# Fitting a nanobody to a greasy patch on Cas2

The target is the CRISPR-associated endoribonuclease Cas2 from bacteria. Its binding site mixes leucines and aromatic rings with small hydroxyl groups and an aspartate. A binder has to cover the nonpolar surface without stranding the polar groups, which give up their water when buried.

Target sequence: MRDLILNKYELMWMMVLFDLPVIEKKERKDATEFRKFLLDNGFSMVQYSIYTKLFSGKDACEKYYKMIHDNLPTKGKVDIITITDRQYGNIISYNAGEKRQKKQPEQFLLF

Starting nanobody (VHH): EVQLVESGGGLVQAGGSLRLSCVASGITLSGRALAWYRQPPGNERDWVATILGSQTYYADSVKGRFTVSRDNAKNTLYLQMNSLEPEDTATYYCWDYRSRIWGQGTLVTVSS

Folding the sequences together gives this model.
């Protein structure tokens, strides 16, 4: 096991953002299948077209990039953003005009 | 409202065992990334263990003695603590990485 959690297990959020056409029947089916594919592989929906999963580090993310690439829908746009758990906790979210900031575990705040 | 409620703390002799529970409401724990942290008296919170899907990770100080697990039917996260030492004395908290919510904590005191 690692001696320093922050240096060895820098937890990473993979965020999959997409904009897929849903006009034609095949397009709607492809979009539904892509959502199911993400859910079946441990991603969770945080907004309708934004899915996220937490990983133990950058190396753990690498096989998921290839897996997503191999399962892309034929039309539309898919973006993948990988950020640290610290960065995730710094996301500023507004909900019905209310400002919120994600909390950090104190162990991971080094300043 | 999302809540995490820890229980199972208490006074135990060194070498003993305890199992902590963290019951969630307002969220479903299945498939989530969750952790246990502890705060020794007069100190900052320290990471103890994390569960990511089927994978588990442990701080070096507890590896081999502590086991994190999840019961999806009961919406409960567990920490099995064996071979307890006085240095394990702390308030134990569960943490949900997605919602960024702490529980209220449960006190574990390990006597010599």
């Amino acid at each position: 096991m690692r001696d320093l959690i922050l240096n060895k297990y820098e937890l990473m959020w993979m965020m999959v953002l997409f904009d897929l056409p849903v006009i034609e029947k095949k397009e709607r089916k492809d979009a539904t299948e892509f959502r199911k594919f993400l859910l079946d592989n441990g991603f969770s929906m945080v907004q309708y077209s934004i899915y996220t999963k937490l990983f133990s580090g950058k190396d753990a993310c690498e096989k998921y990039y290839k897996m997503i690439h191999d399962n892309l829908p034929t039309k539309g746009k898919v973006d993948i953003i990988t950020i640290t758990d610290r960065q995730y906790g710094n996301i500023i979210s507004y909900n019905a005009g209310e400002k919120r900031q994600k909390k950090q575990p104190e162990q991971f705040l080094l300043f | 409202e999302v809540q995490l409620v820890e229980s199972g703390g208490g006074l135990v002799q060194a070498g003993g065992s305890l199992r902590l529970s963290c019951v969630a409401s307002g969220i479903t724990l299945s498939g989530r990334a969750l952790a246990w942290y502890r705060q020794p008296p007069g100190n900052e919170r320290d990471w103890v263990a994390t569960i990511l899907g089927s994978q588990t990770y442990y701080a070096d100080s507890v590896k081999g003695r502590f086991t994190v697990s999840r019961d999806n039917a009961k919406n409960t996260l567990y920490l099995q603590m064996n071979s307890l030492e006085p240095e394990d004395t702390a308030t134990y908290y569960c943490w949900d990485y997605r919602s960024r919510i702490w529980g209220q904590g449960t006190l574990v005191t390990v006597s010599s």

Numbering runs sequentially along each chain, with no antibody scheme. Every structure here is computed, and every verdict on binding rests on a prediction, with nothing measured.

In the starting design, the binder's framework Trp47 rests on target Ile5, while Leu52 and Tyr57 in CDR2 meet the target around Ser56. From CDR3, Tyr97, Arg98 and Arg100 reach toward target Leu54, Trp13 and Asp85, respectively. This design is the current lead until a variant outranks it. All replacements are in the binder.

## Leu52His

Carrying Leu52His, the modelled complex appears far less stable than the current lead. Leu52 lies against target Leu54, Phe55 and Ser56, whereas the histidine variant has no reliable pose. A flat, polar ring is probably a poor substitute for branched hydrocarbon here.

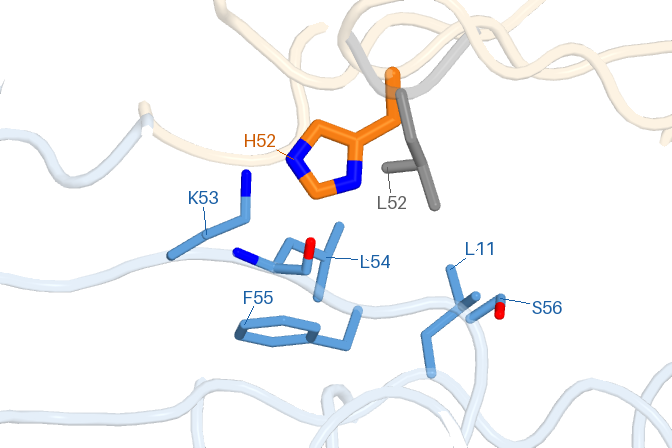
Leu52His laid onto the earlier pose, with the old side chain gray, the new one orange and target residues, including Leu54, Phe55 and Ser56, blue. Throughout, dashed lines are the polar contacts of just the one model drawn; only those that persist from model to model count as bonds in the text.

## Tyr57Met

If Tyr57Met were made, binding would probably be compromised. The tyrosine sits against target Tyr9 and Ser56. With methionine the binder docks differently and only grazes target Leu11, Leu54, Phe55 and Ser56, suggesting that a flexible chain cannot replace the ring's broad face.

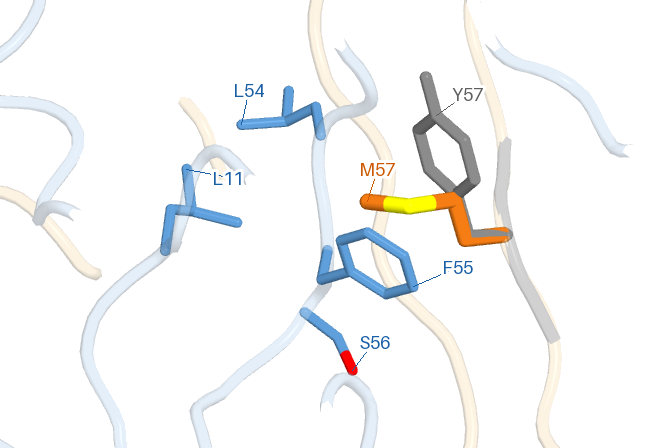
Tyr57Met near target Leu11, Leu54, Phe55 and Ser56, with the old binder laid onto the new pose.

## Tyr97Arg and Arg98Thr

Predicted binding after Tyr97Arg and Arg98Thr is much worse than that of the current lead. Tyr97 covers target Leu11, Leu54 and Asp85, while Arg98 leans on target Trp13 and hydrogen-bonds to Thr52, including its backbone. No dependable pose survives the double change, and the blame cannot be divided between the replacements.

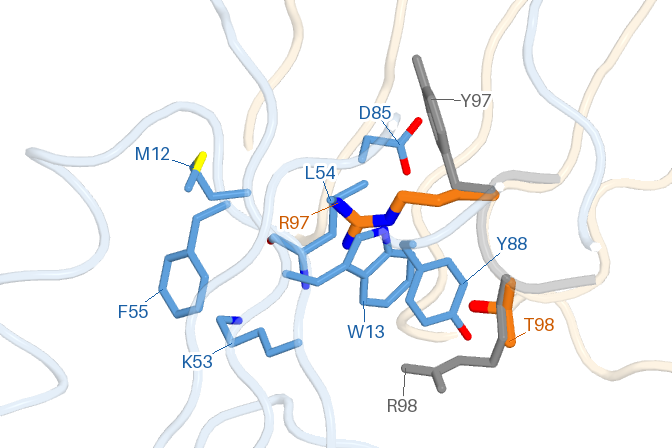
Tyr97Arg and Arg98Thr laid onto the earlier pose, near target Trp13, Leu54 and Asp85.

## Tyr97Met

The Tyr97Met variant is predicted to trail the current lead by a wide margin, and its placement is uncertain. Methionine is nonpolar enough for target Leu11 and Leu54, so greasiness alone seems insufficient. The size and rigidity of the tyrosine ring may matter too.

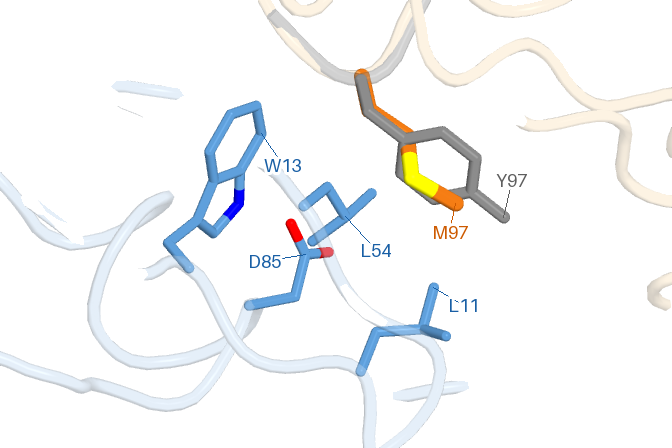
Tyr97Met laid onto the earlier pose, beside target Leu11, Trp13, Leu54 and Asp85.

## Arg100Tyr

With Arg100Tyr, the computed complex looks much less stable than the current lead. Arg100 forms a salt bridge with target Asp85 and lies against target Tyr88. Tyrosine could meet that ring but offers the aspartate no positive charge, which may be why no convincing pose emerges.

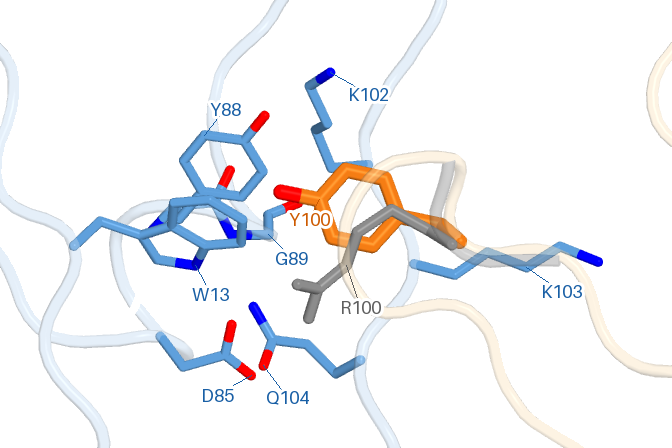
Arg100Tyr laid onto the earlier pose, near target Asp85, Tyr88 and Gly89.

## Arg98Phe and Arg100Ala

Making Arg98Phe and Arg100Ala together would probably compromise binding severely. The pair removes the side chains that hydrogen-bond to target Thr52 and pair with target Asp85. The model cannot place the variant with confidence, and this result alone does not separate the two losses.

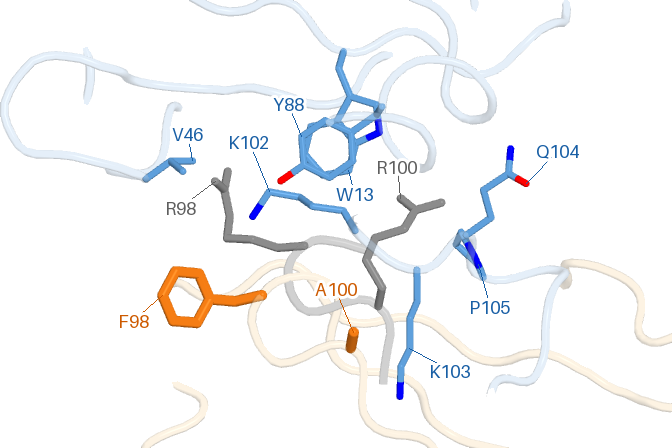
Arg98Phe and Arg100Ala with target Trp13, Val46 and Tyr88.

## Arg100Lys

Binding after Arg100Lys is predicted to be far worse than the current lead's, with no trustworthy pose. Lysine keeps the charge, so charge is evidently only part of the story. Arginine's flat guanidinium group may be what allows it to engage target Asp85 and Tyr88 at once.

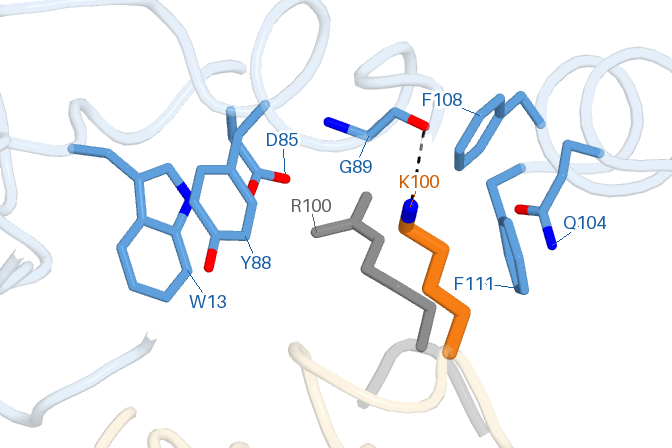
Arg100Lys with target Trp13, Asp85, Tyr88 and Gly89.

## Tyr97Asn

The Tyr97Asn variant falls far behind the current lead in predicted binding and finds no settled pose. A short polar amide would leave target Leu11 and Leu54 poorly covered. Like methionine, it lacks the ring that this position appears to need.

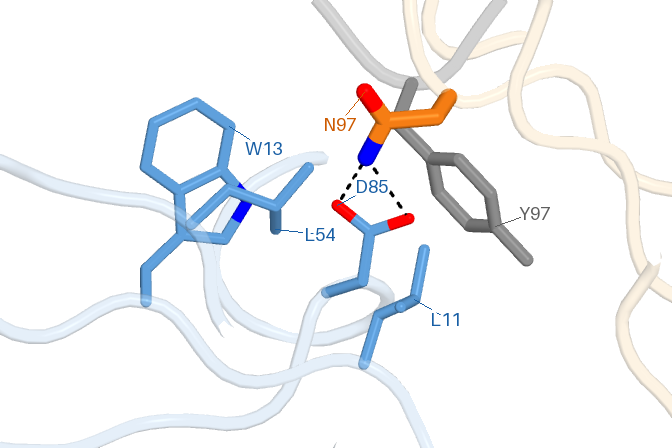
Tyr97Asn with target Leu11, Trp13, Leu54 and Asp85.

## Leu52Phe and Arg100Ile

Carrying Leu52Phe and Arg100Ile, the modelled complex appears far less stable than the current lead, and its geometry is unresolved. Phenylalanine adds bulk beside target Leu54, and isoleucine cannot form the salt bridge to target Asp85. Losing Arg100 could well be enough, so little can be concluded about Phe52.

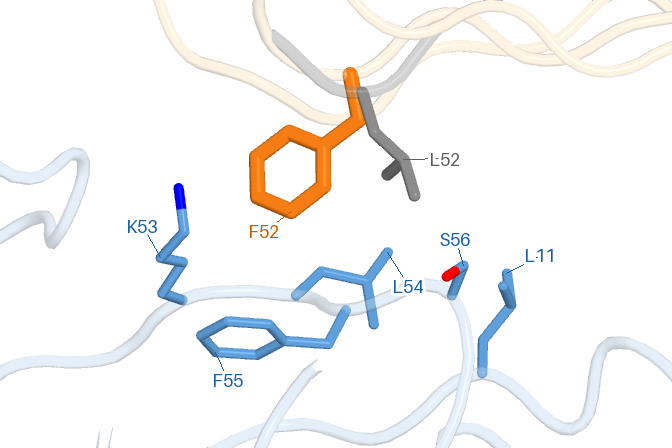
Leu52Phe laid onto the earlier pose, near target Leu54, Phe55 and Ser56.

## Arg98Lys

If Arg98Lys were made, binding would probably weaken. Lysine hydrogen-bonds to target Ser44 but gives up arginine's contacts with target Trp13 and Thr52. The pose shifts, and the binder's Leu52 slips off target Leu54. The new hydrogen bond apparently does not repay the lost packing.

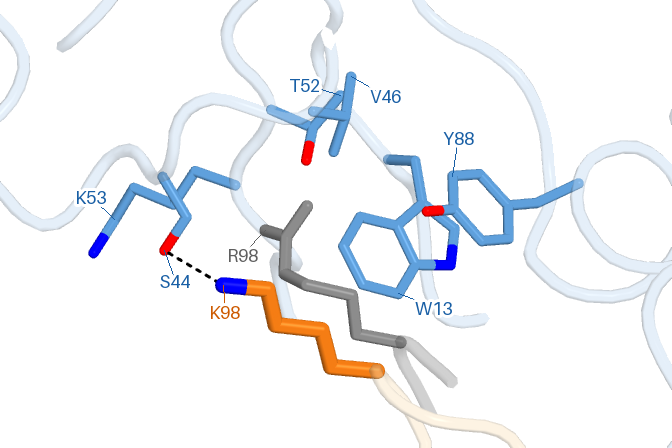
Arg98Lys with target Trp13, Ser44, Val46 and Thr52.

## Leu52Trp

Predicted binding after Leu52Trp is much worse than that of the current lead, and no credible pose is found. The indole may be too large for the space leucine fills against target Leu54, Phe55 and Ser56. Taken with histidine, it suggests a preference for a compact aliphatic shape.

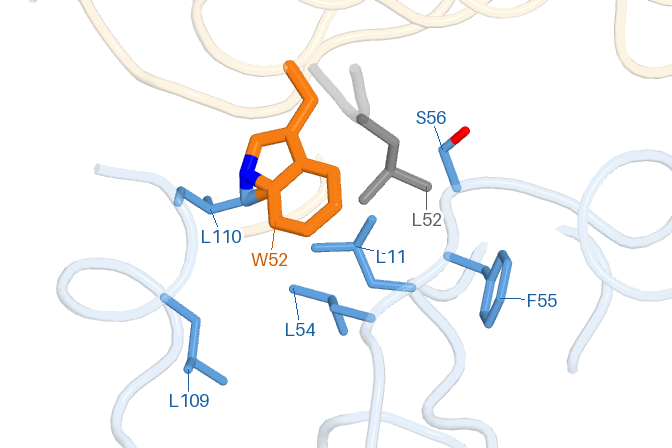
Leu52Trp with target Leu11, Leu54, Phe55 and Ser56.

## Tyr57Asp

The Tyr57Asp variant is expected to trail the current lead. The binder adopts a different pose, where aspartate hydrogen-bonds to target Ser56 but does not reproduce tyrosine's packing on that residue and target Tyr9. As with methionine, the missing ring surface is a plausible cause.

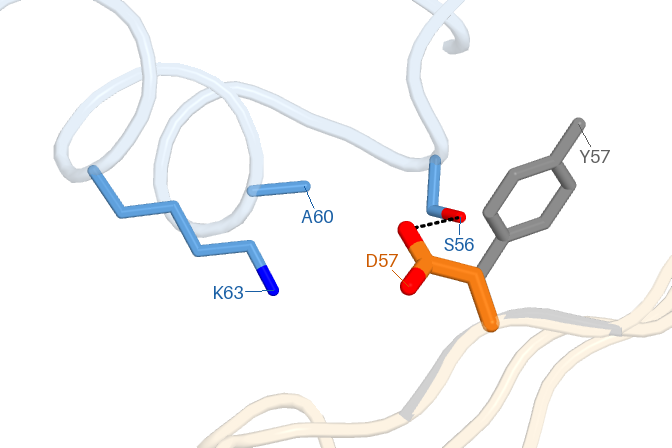
Tyr57Asp near target Ser56, Ala60 and Lys63, with the old binder laid onto the new pose.

## Arg98Phe

Carrying Arg98Phe, the modelled complex appears more stable than the current lead, and this variant takes its place. Arginine's hydrogen bonds to target Thr52 go, but phenylalanine nestles against target Trp13, Ser44, Val46 and Thr52, and its backbone hydrogen-bonds to target Tyr88. The pose shifts, bringing the binder's Tyr97 onto target Trp13 too.

This pocket seems to reward nonpolar filling more than charge. The result also implicates Arg100Ala in the poor showing of the earlier pair containing Arg98Phe.

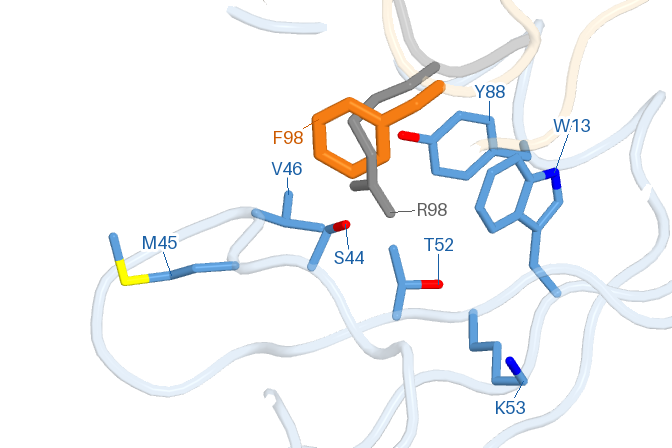
Arg98Phe with target Trp13, Ser44, Val46, Thr52 and Tyr88.

## Leu52Asn and Phe98Tyr

If Leu52Asn and Phe98Tyr were made in the current lead, binding would probably suffer badly. In a shifted pose, Asn52 touches target Leu54 and hydrogen-bonds to its backbone, but loses leucine's contact with target Ser56. Tyr98 keeps target Trp13, Ser44 and Val46, while losing the Thr52 contact and the backbone bond to Tyr88. Either replacement could contribute.

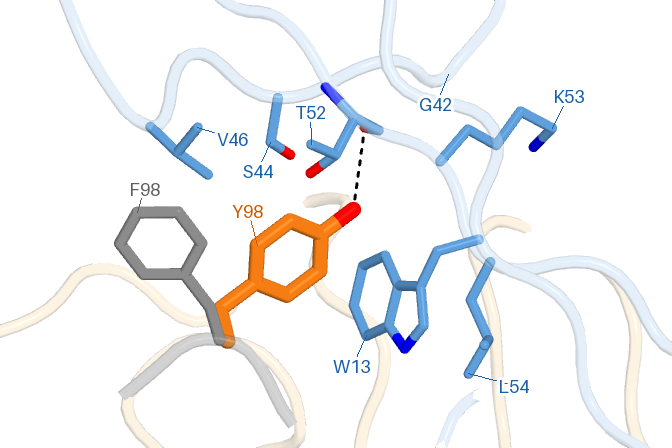
Phe98Tyr near target Trp13, Ser44, Val46 and Thr52, with the old binder laid onto the new pose.

## Phe98Tyr

Binding after Phe98Tyr alone is predicted to be worse than that of the current lead. Tyrosine still meets target Trp13 and Ser44, but loses Val46, Thr52 and the backbone bond to Tyr88. As the pose shifts, the binder's Tyr97 trades target Trp13 for Asp85. The added hydroxyl may be awkward to accommodate. Since this drop is smaller than the preceding one, Leu52Asn probably carries its own cost.

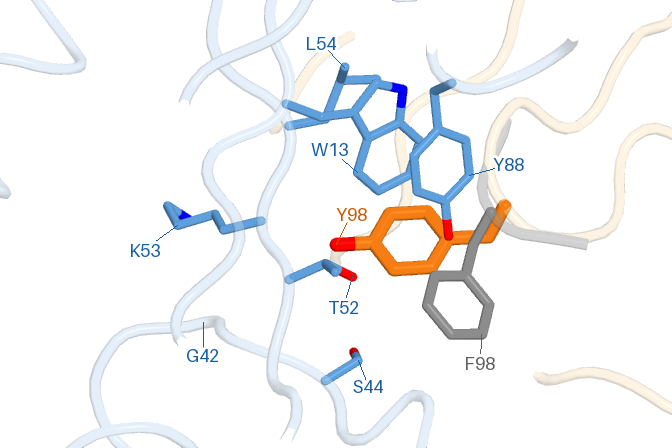
Phe98Tyr with target Trp13, Ser44, Thr52 and Tyr88.

## Trp95Gln and Arg100Lys

The variant with Trp95Gln and Arg100Lys trails the current lead heavily in predicted binding and has no reliable pose. Trp95, in CDR3, has no consistent target contact, whereas Arg100 holds target Asp85 and Tyr88. Arg100Lys alone was very costly in the starting design and could account for this result, leaving the effect of Trp95Gln unknown.

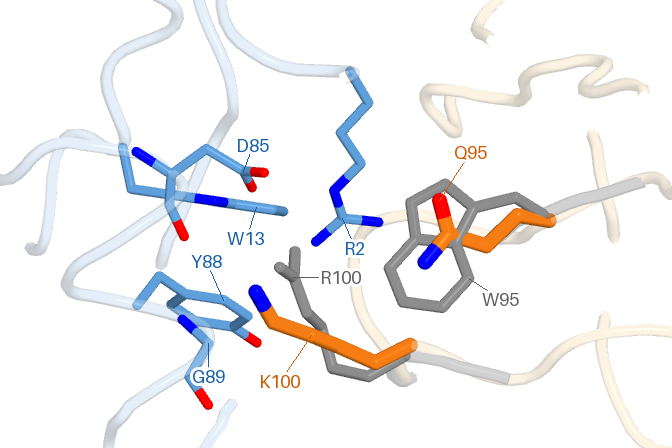
Arg100Lys and Trp95Gln laid onto the earlier pose, near target Trp13, Asp85 and Tyr88.

## Gly31Thr and Phe98Leu

With Gly31Thr and Phe98Leu, the computed complex appears more stable than the current lead, and both replacements are carried forward. In CDR1, Thr31 brushes target Gly42, where glycine had no lasting contact. Leu98 loses target Thr52 but keeps Trp13, Ser44, Val46 and the backbone bond to Tyr88, so the pocket does not seem to require a ring.

The pose also shifts. The binder's Thr50 gains target Leu6 and its Tyr57 gains target Leu4 and Leu6, while its Trp47 leaves target Ile5. This wider nonpolar contact may explain the gain, but neither replacement can be credited alone.

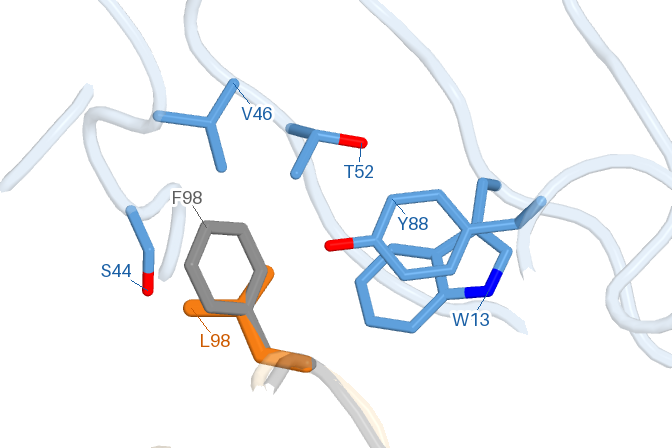
Phe98Leu near target Trp13, Ser44, Val46 and Tyr88, with the old binder laid onto the new pose.

## Tyr57Phe and Leu98Arg

If Tyr57Phe and Leu98Arg were made, binding would probably be greatly compromised, and no dependable pose is found. The first removes the hydroxyl from the ring lying on target Leu4, Ile5 and Leu6. The second returns a charge to the pocket by target Trp13 and Val46. Arginine there was compatible with a pose in the starting design, so its return is not a complete explanation, and the two effects remain entangled.

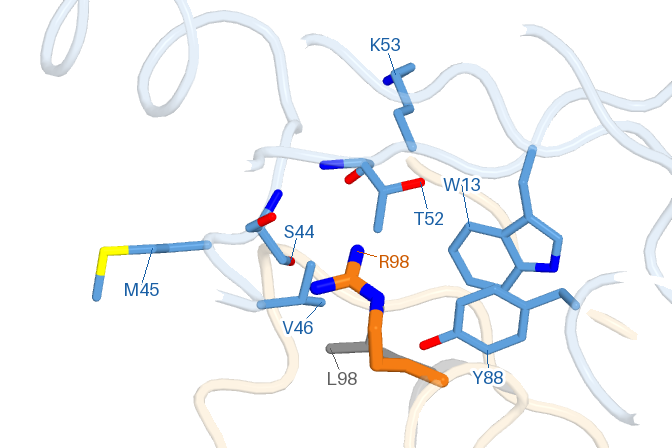
Leu98Arg laid onto the earlier pose, near target Trp13, Ser44, Val46 and Tyr88.

## The resulting design

The best design overall differs from the start by Gly31Thr and Arg98Leu, the latter reached by way of phenylalanine. It is predicted to bind far better than the starting nanobody, with a confidently modelled interface.

Final sequence: EVQLVESGGGLVQAGGSLRLSCVASGITLSTRALAWYRQPPGNERDWVATILGSQTYYADSVKGRFTVSRDNAKNTLYLQMNSLEPEDTATYYCWDYLSRIWGQGTLVTVSS

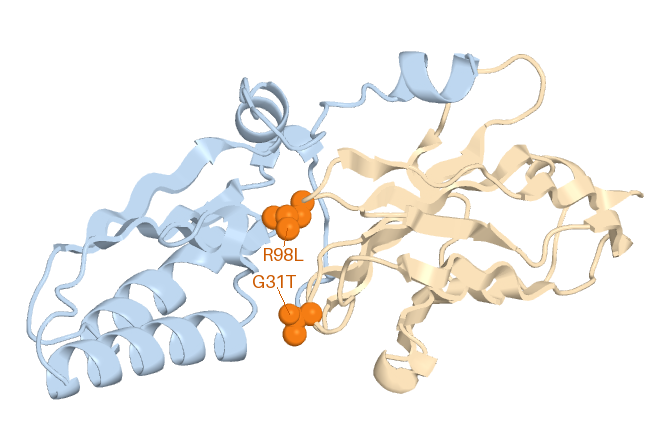
The whole final complex, with the target pale blue, the binder pale orange and the side chains that differ from the start as orange spheres.

## What this target wants from a binder

The predictions favor a largely nonpolar interface anchored by a salt bridge. In the binder's CDR3, they favor tyrosine at 97 over target Leu11, Trp13 and Leu54, and a hydrocarbon side chain at 98 against target Trp13, Ser44 and Val46. Phenylalanine suits that pocket, as does leucine in the company of Thr31. At 100 they favor arginine specifically, paired with target Asp85 and resting on Tyr88.

In CDR2, they favor leucine at 52 against target Leu54 and Ser56, and tyrosine at 57 across target Leu4, Ile5 and Leu6. The binder's Ala33 adds cover on target Leu54, and its Trp47 and Thr50 on target Leu6, though these positions are untested.

The predictions argue against giving up Arg100, even for lysine, and against removing the rings at 57 and 97. They also disfavor bulky or polar residues at 52, and charged or hydroxyl-bearing tips at 98. Above all, they discourage trading packing for an isolated hydrogen bond.